Researcher: The target is a DinB-like domain-containing protein from Granulicella aggregans. Where does our 77-residue minibinder sit on it?

Target: MKDELELLREELELALGGLDSSQTQLRPAATPDKWSIQQIVGHLLRTYAATEKAMEARILKGLPTKAKVTPMQWAAQCLVLGVGYFPSGRIAPEIVCAPLGEEAAPAGILINQLGLALSAMNRKLAAAEALFGSRHRAVNHMALGPLNFAQWSKFHLTHGRHHIKQIVAIRRQHGV

Starting binder: MSEEEIDRTLSEFLDLFRQFAKDNGFSDRQKEELYRVFDALLKEFRRRVKESGGDSEELMYAFIARFLAKLLAIAKQ

Modeller: The site is a largely hydrophobic helical stretch of the target, from Pro71 to Val83, with flanking loops that include Tyr85. Binder helices 1 and 3 lie against it. All structures and binding outcomes here are computed predictions, not experimental measurements.

Researcher: Call the best design so far the parent. E12N/F20S replaces binder Glu12, which grazes target Met72 and Arg90, and Phe20, which rests on target Leu79 and Tyr85. Should this mutant bind worse?

Modeller: Yes, it is predicted to bind far worse, with no reliable placement. Serine probably cannot cover that hydrophobic patch, though either swap could contribute.

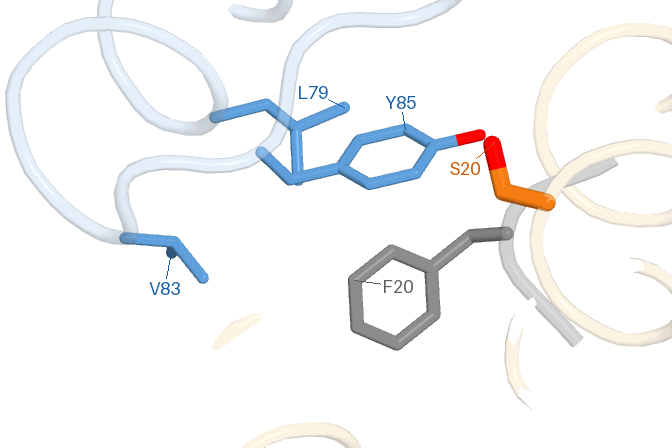
F20S laid onto the parent's pose near target Leu79, Val83 and Tyr85, with the old side chain gray, the new orange and target residues blue. Here and below, any dashes link polar atoms that lie close in one sampled model; the text goes by what most predictions agree on, which may be fewer bonds.

Researcher: F13W/F20Y changes that same Phe20 and binder Phe13, which touches target Ala75. Would it disrupt binding?

Modeller: Yes, predicted binding weakens and the pose is uncertain. Both swaps add bulk and a polar group, which may suit these nonpolar contacts poorly.

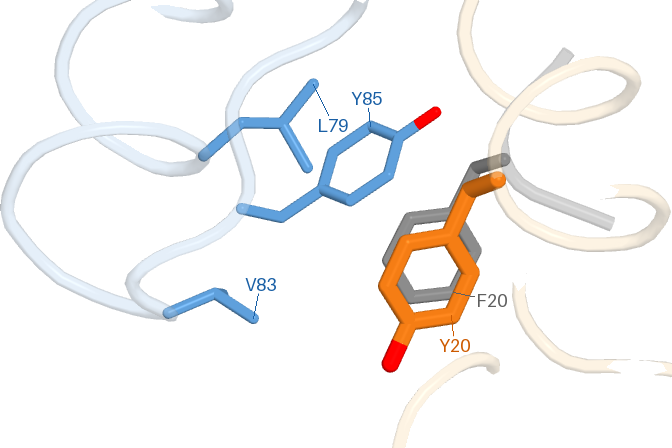
F20Y beside target Leu79, Val83 and Tyr85.

Researcher: Binder Met60 meets target Pro71, and binder Ile64 meets target Pro71, Trp74 and Ala75. Does M60V/I64W gain or lose affinity?

Modeller: It loses predicted affinity. Val60 hardly reaches Pro71, while Trp64 spreads toward target Cys78 and Leu79. Binder Tyr61, Ala65 and Leu68 lose contacts, suggesting the large ring displaces its neighbours.

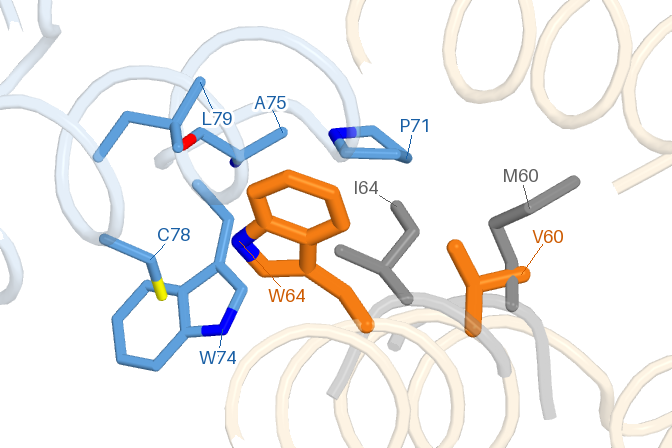
M60V/I64W with target Pro71, Trp74, Ala75, Cys78 and Leu79.

Researcher: E12Y/Y61M changes the binder's peripheral Glu12 and its Tyr61, which hydrogen-bonds to the target's Val69 backbone and touches Thr70, Pro71 and Trp74. Mutant and parent bind about equally: true or false?

Modeller: False; the mutant is expected to bind worse. Tyr12 reaches target Met72 and Met61 stays against Pro71 and Trp74, but the Val69 bond disappears. Losing the ring's broad surface may matter.

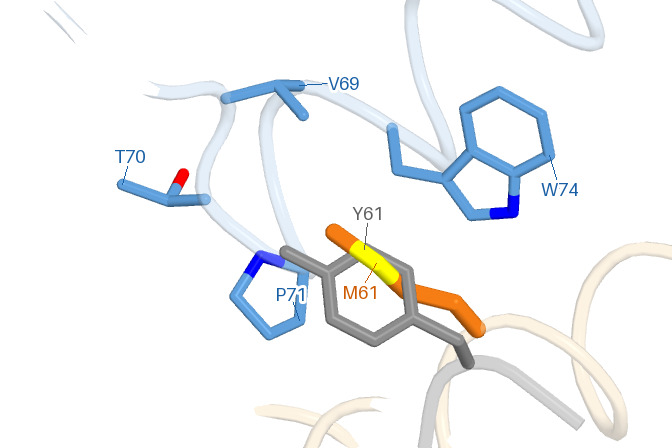
Y61M with target Val69, Thr70, Pro71 and Trp74.

Researcher: Binder Leu16 contacts target Met72, Leu79, Pro87 and Arg90, and binder Asp23 hydrogen-bonds to target Tyr85. Which way does affinity move with L16M/D23G?

Modeller: Sharply downward in the prediction, leaving no dependable pose. Glycine removes the hydrogen-bonding side chain and may loosen helix 1, but methionine's share is unknown.

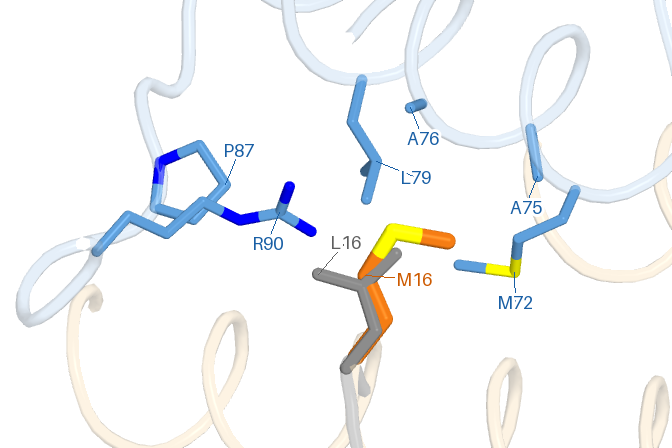
L16M among target Met72, Leu79, Pro87 and Arg90.

Researcher: F13Y adds a hydroxyl to the binder ring touching target Ala75. Good or bad for binding?

Modeller: Bad, as modelled. Tyr13 adds contacts with target Pro71 and Met72, including a hydrogen bond to Pro71's backbone, while binder Ala65 leaves target Trp74. The bond may not repay stripping water from the hydroxyl.

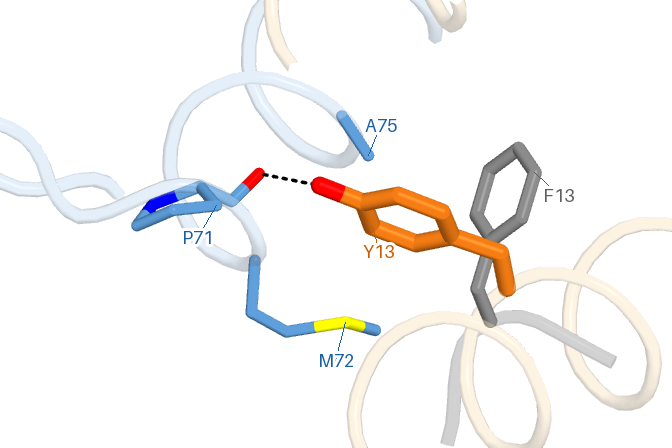
F13Y beside target Pro71, Met72 and Ala75.

Researcher: E12I changes only binder Glu12, on the fringe of target Met72 and Arg90. Should it bind worse than the parent?

Modeller: Yes, far worse by prediction, without a trustworthy pose. Glutamate's faint contacts don't explain that; perhaps β-branched isoleucine suits this helix poorly.

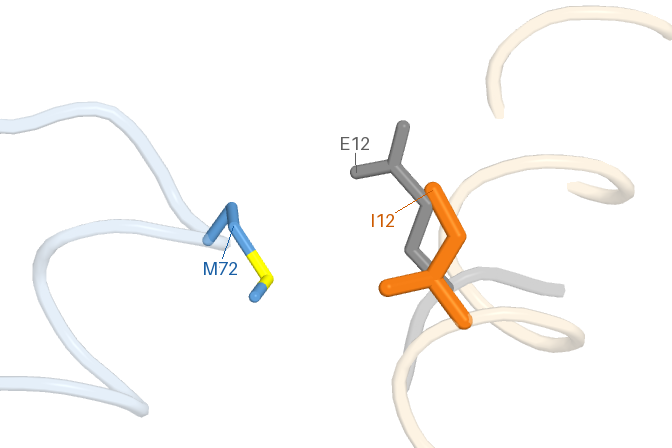
E12I near target Met72.

Researcher: Binder Ile64 lies against target Pro71, Trp74 and Ala75, and binder Leu68 against target Cys78 and Leu79. Would I64Y/L68R disrupt binding?

Modeller: Yes, predicted binding suffers severely, and no clear arrangement emerges. A larger ring and a positive charge probably fit this hydrophobic surface badly.

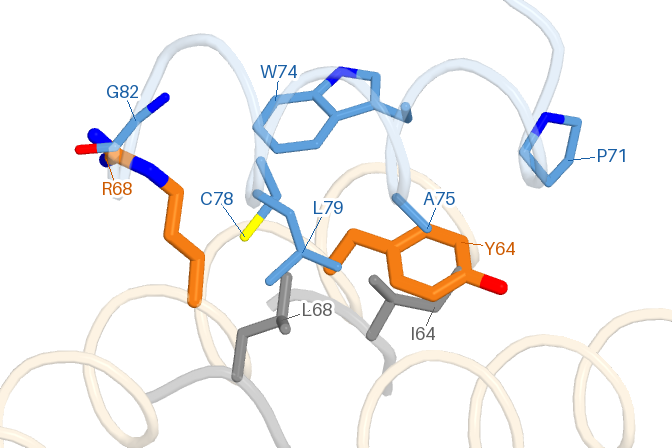
I64Y/L68R with target Pro71, Trp74, Ala75, Cys78 and Leu79.

Researcher: F13M replaces the binder ring on target Ala75 with a flexible chain. Is affinity gained or lost?

Modeller: Predicted affinity is gained, so this becomes the parent. Met13 only brushes target Met72, but binder Phe17 now reaches target Leu79. Removing the rigid ring may let helix 1 settle better.

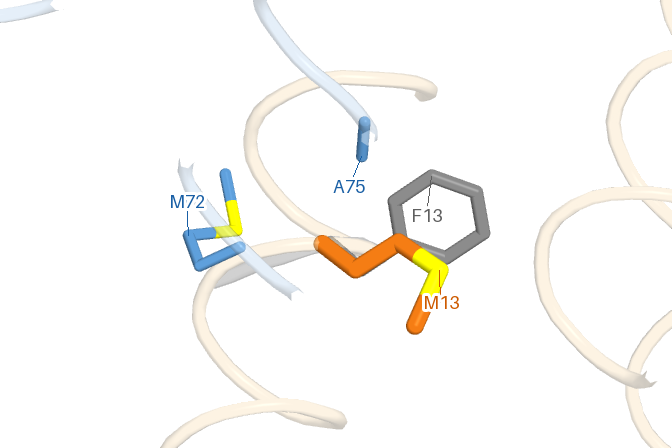
F13M near target Met72 and Ala75.

Researcher: F20L keeps a hydrophobic binder residue where phenylalanine meets target Leu79 and Tyr85. Is it true that binding stays about equal?

Modeller: No, computed binding is far worse. Leu20 touches the same residues, so the contacts alone don't explain it. The patch may need a flat aromatic face.

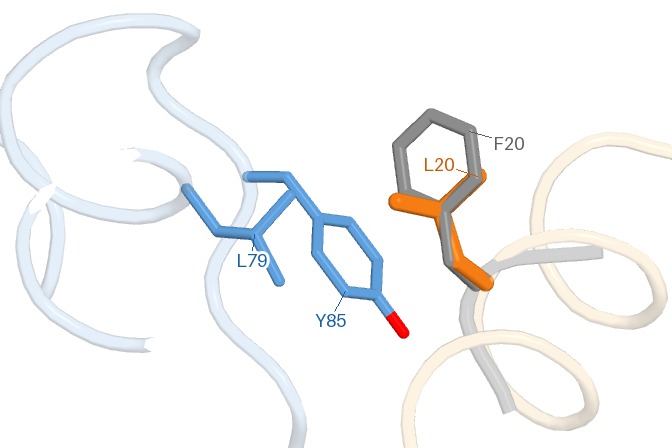
F20L against target Leu79 and Tyr85.

Researcher: Binder Glu12 now rests on target Met72, and binder Ala65 touches target Trp74. Where does E12M/A65G take affinity?

Modeller: Downward, the prediction says. Met12 keeps the Met72 contact, Gly65 loses Trp74, and helix 1's contacts with the target loop rearrange. Glycine's missing methyl and flexibility are plausible causes, though not isolated here.

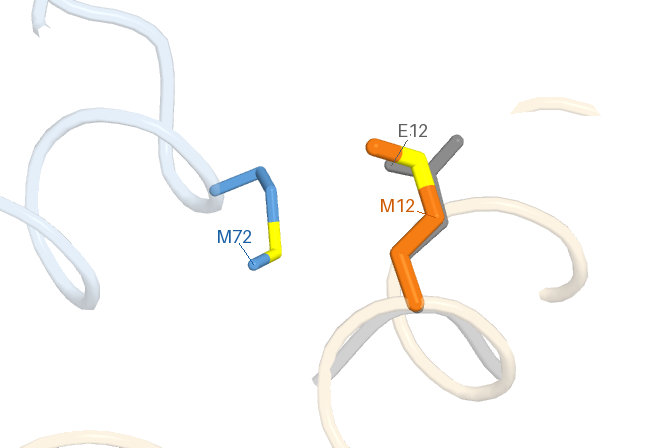
E12M beside target Met72.

Researcher: Binder Thr9 skims target Pro71 and Met72, while binder Tyr61 bonds to the target's Val69 backbone and touches Pro71 and Trp74. Is T9Q/Y61F good or bad?

Modeller: Good for predicted binding, and both swaps join the parent. Gln9 lies against Pro71 and Met72, hydrogen-bonding to the latter's backbone. Phe61 gives up the Val69 bond but covers target Thr70, Pro71 and Trp74. Glutamine's reach may help, and the hydroxyl seems dispensable.

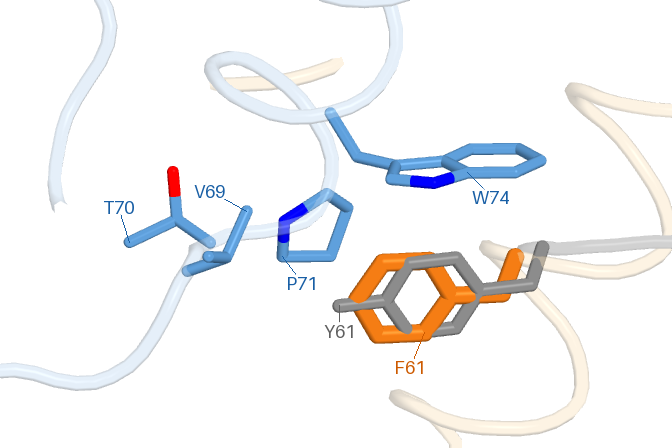
Y61F with target Val69, Thr70, Pro71 and Trp74.

Researcher: Q9K/F17V replaces that glutamine and binder Phe17, which contacts target Leu79. Should we expect weaker binding?

Modeller: Yes, much weaker binding is predicted, with the pose unresolved. Lysine may not reproduce glutamine's hydrogen bond, and valine may fall short of Leu79.

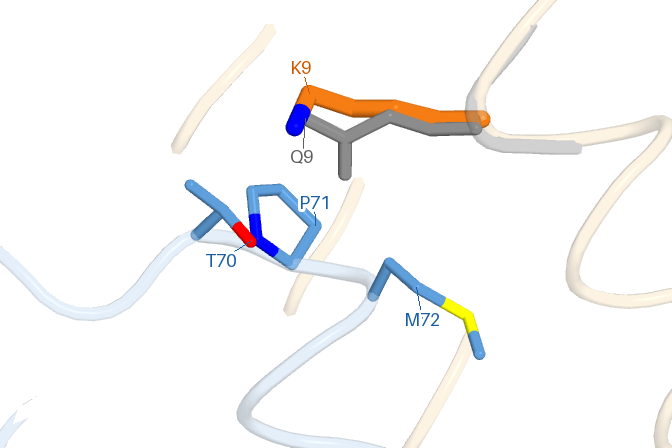
Q9K laid onto the parent's pose near target Thr70, Pro71 and Met72.

Researcher: Binder Met13 now contacts target Pro71 and Met72, and binder Phe61 covers target Thr70, Pro71 and Trp74. Would M13F/F61W disrupt binding?

Modeller: Yes, modelled binding drops greatly. Both positions keep their partners, but binder Gln9 loses its hold on Met72 and binder Met1 leaves Pro71. The added bulk may crowd this end of the site.

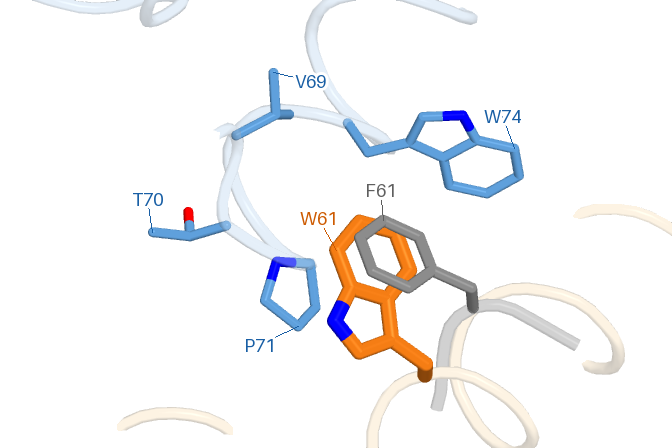
F61W with target Val69, Thr70, Pro71 and Trp74.

Researcher: Binder Leu16 sits against target Met72, Ala76 and Leu79, and binder Leu72 against target Val83. Does L16F/L72E gain or lose affinity?

Modeller: It loses a great deal of predicted affinity. Phe16 additionally reaches target Tyr85 and Pro87, but Glu72 makes no lasting contact. Trading a hydrophobic contact for a charge may be costly, as may the larger ring.

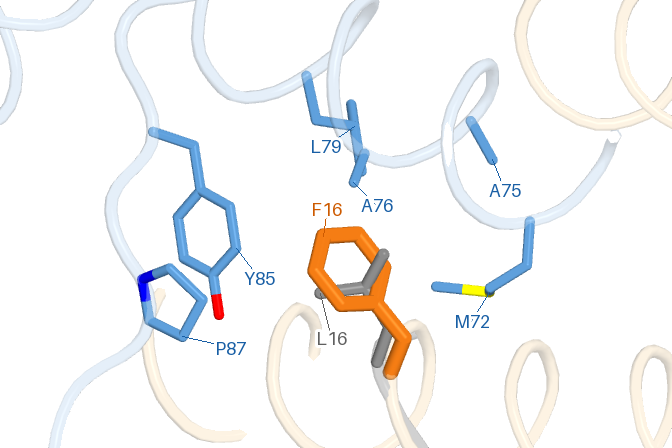
L16F among target Met72, Ala76, Leu79, Tyr85 and Pro87.

Researcher: E12M/I64A changes binder Glu12, on target Met72, and binder Ile64, on target Pro71, Trp74 and Ala75. It binds about like the parent: true or false?

Modeller: False; it is predicted to bind better and is kept. Met12 stays on Met72, Ala64 touches only Trp74, and binder Phe17 gains target Ala75. A small residue may let the helices sit closer, and methionine may suit its nonpolar partner, but neither swap is isolated.

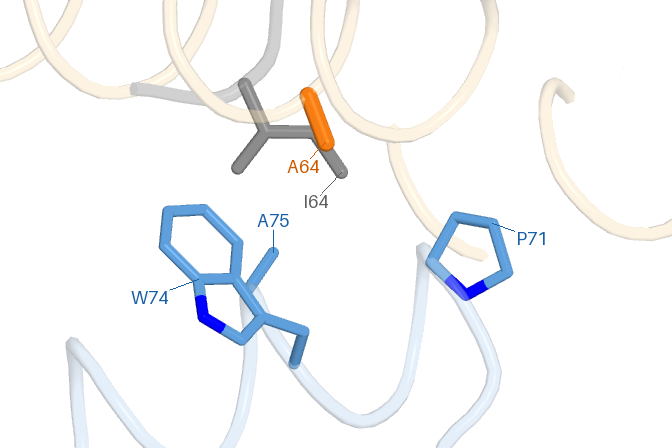
I64A with target Pro71, Trp74 and Ala75.

Researcher: Which design comes out best overall?

Modeller: The one carrying T9Q/E12M/F13M/Y61F/I64A. It is predicted to bind far better than the start, with a confidently modelled interface.

Its sequence: MSEEEIDRQLSMMLDLFRQFAKDNGFSDRQKEELYRVFDALLKEFRRRVKESGGDSEELMFAFAARFLAKLLAIAKQ

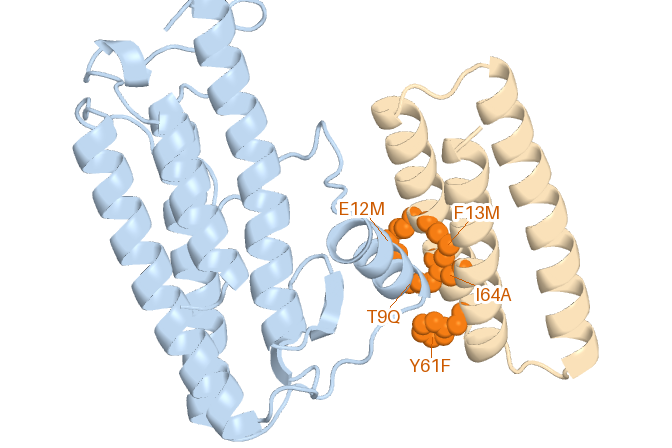
The final complex, target pale blue and binder pale orange, with side chains changed from the start as orange spheres.

Researcher: What does this target want from a binder?

Modeller: The predictions favor a hydrophobic face with polar edges. On binder helix 1, that means Phe20 against target Leu79 and Tyr85, supported by binder Leu16 and Phe17, with flexible methionine at 13. At the edges, binder Gln9 hydrogen-bonds to the target's Met72 backbone, and binder Gln19 and Asp23 to target Tyr85 and Ser88.

On binder helix 3, they favor Phe61 and small alanines at 64 and 65 around target Trp74, with leucines at 68 and 72 covering target Cys78, Leu79 and Val83.

Single swaps argue against isoleucine at binder position 12, tyrosine at 13 and leucine at 20. Paired swaps argue, less certainly, against glycine in the helices, charges at 68 or 72, tryptophan at 61 and large rings at 64. Extra contacts alone do not ensure better predicted binding.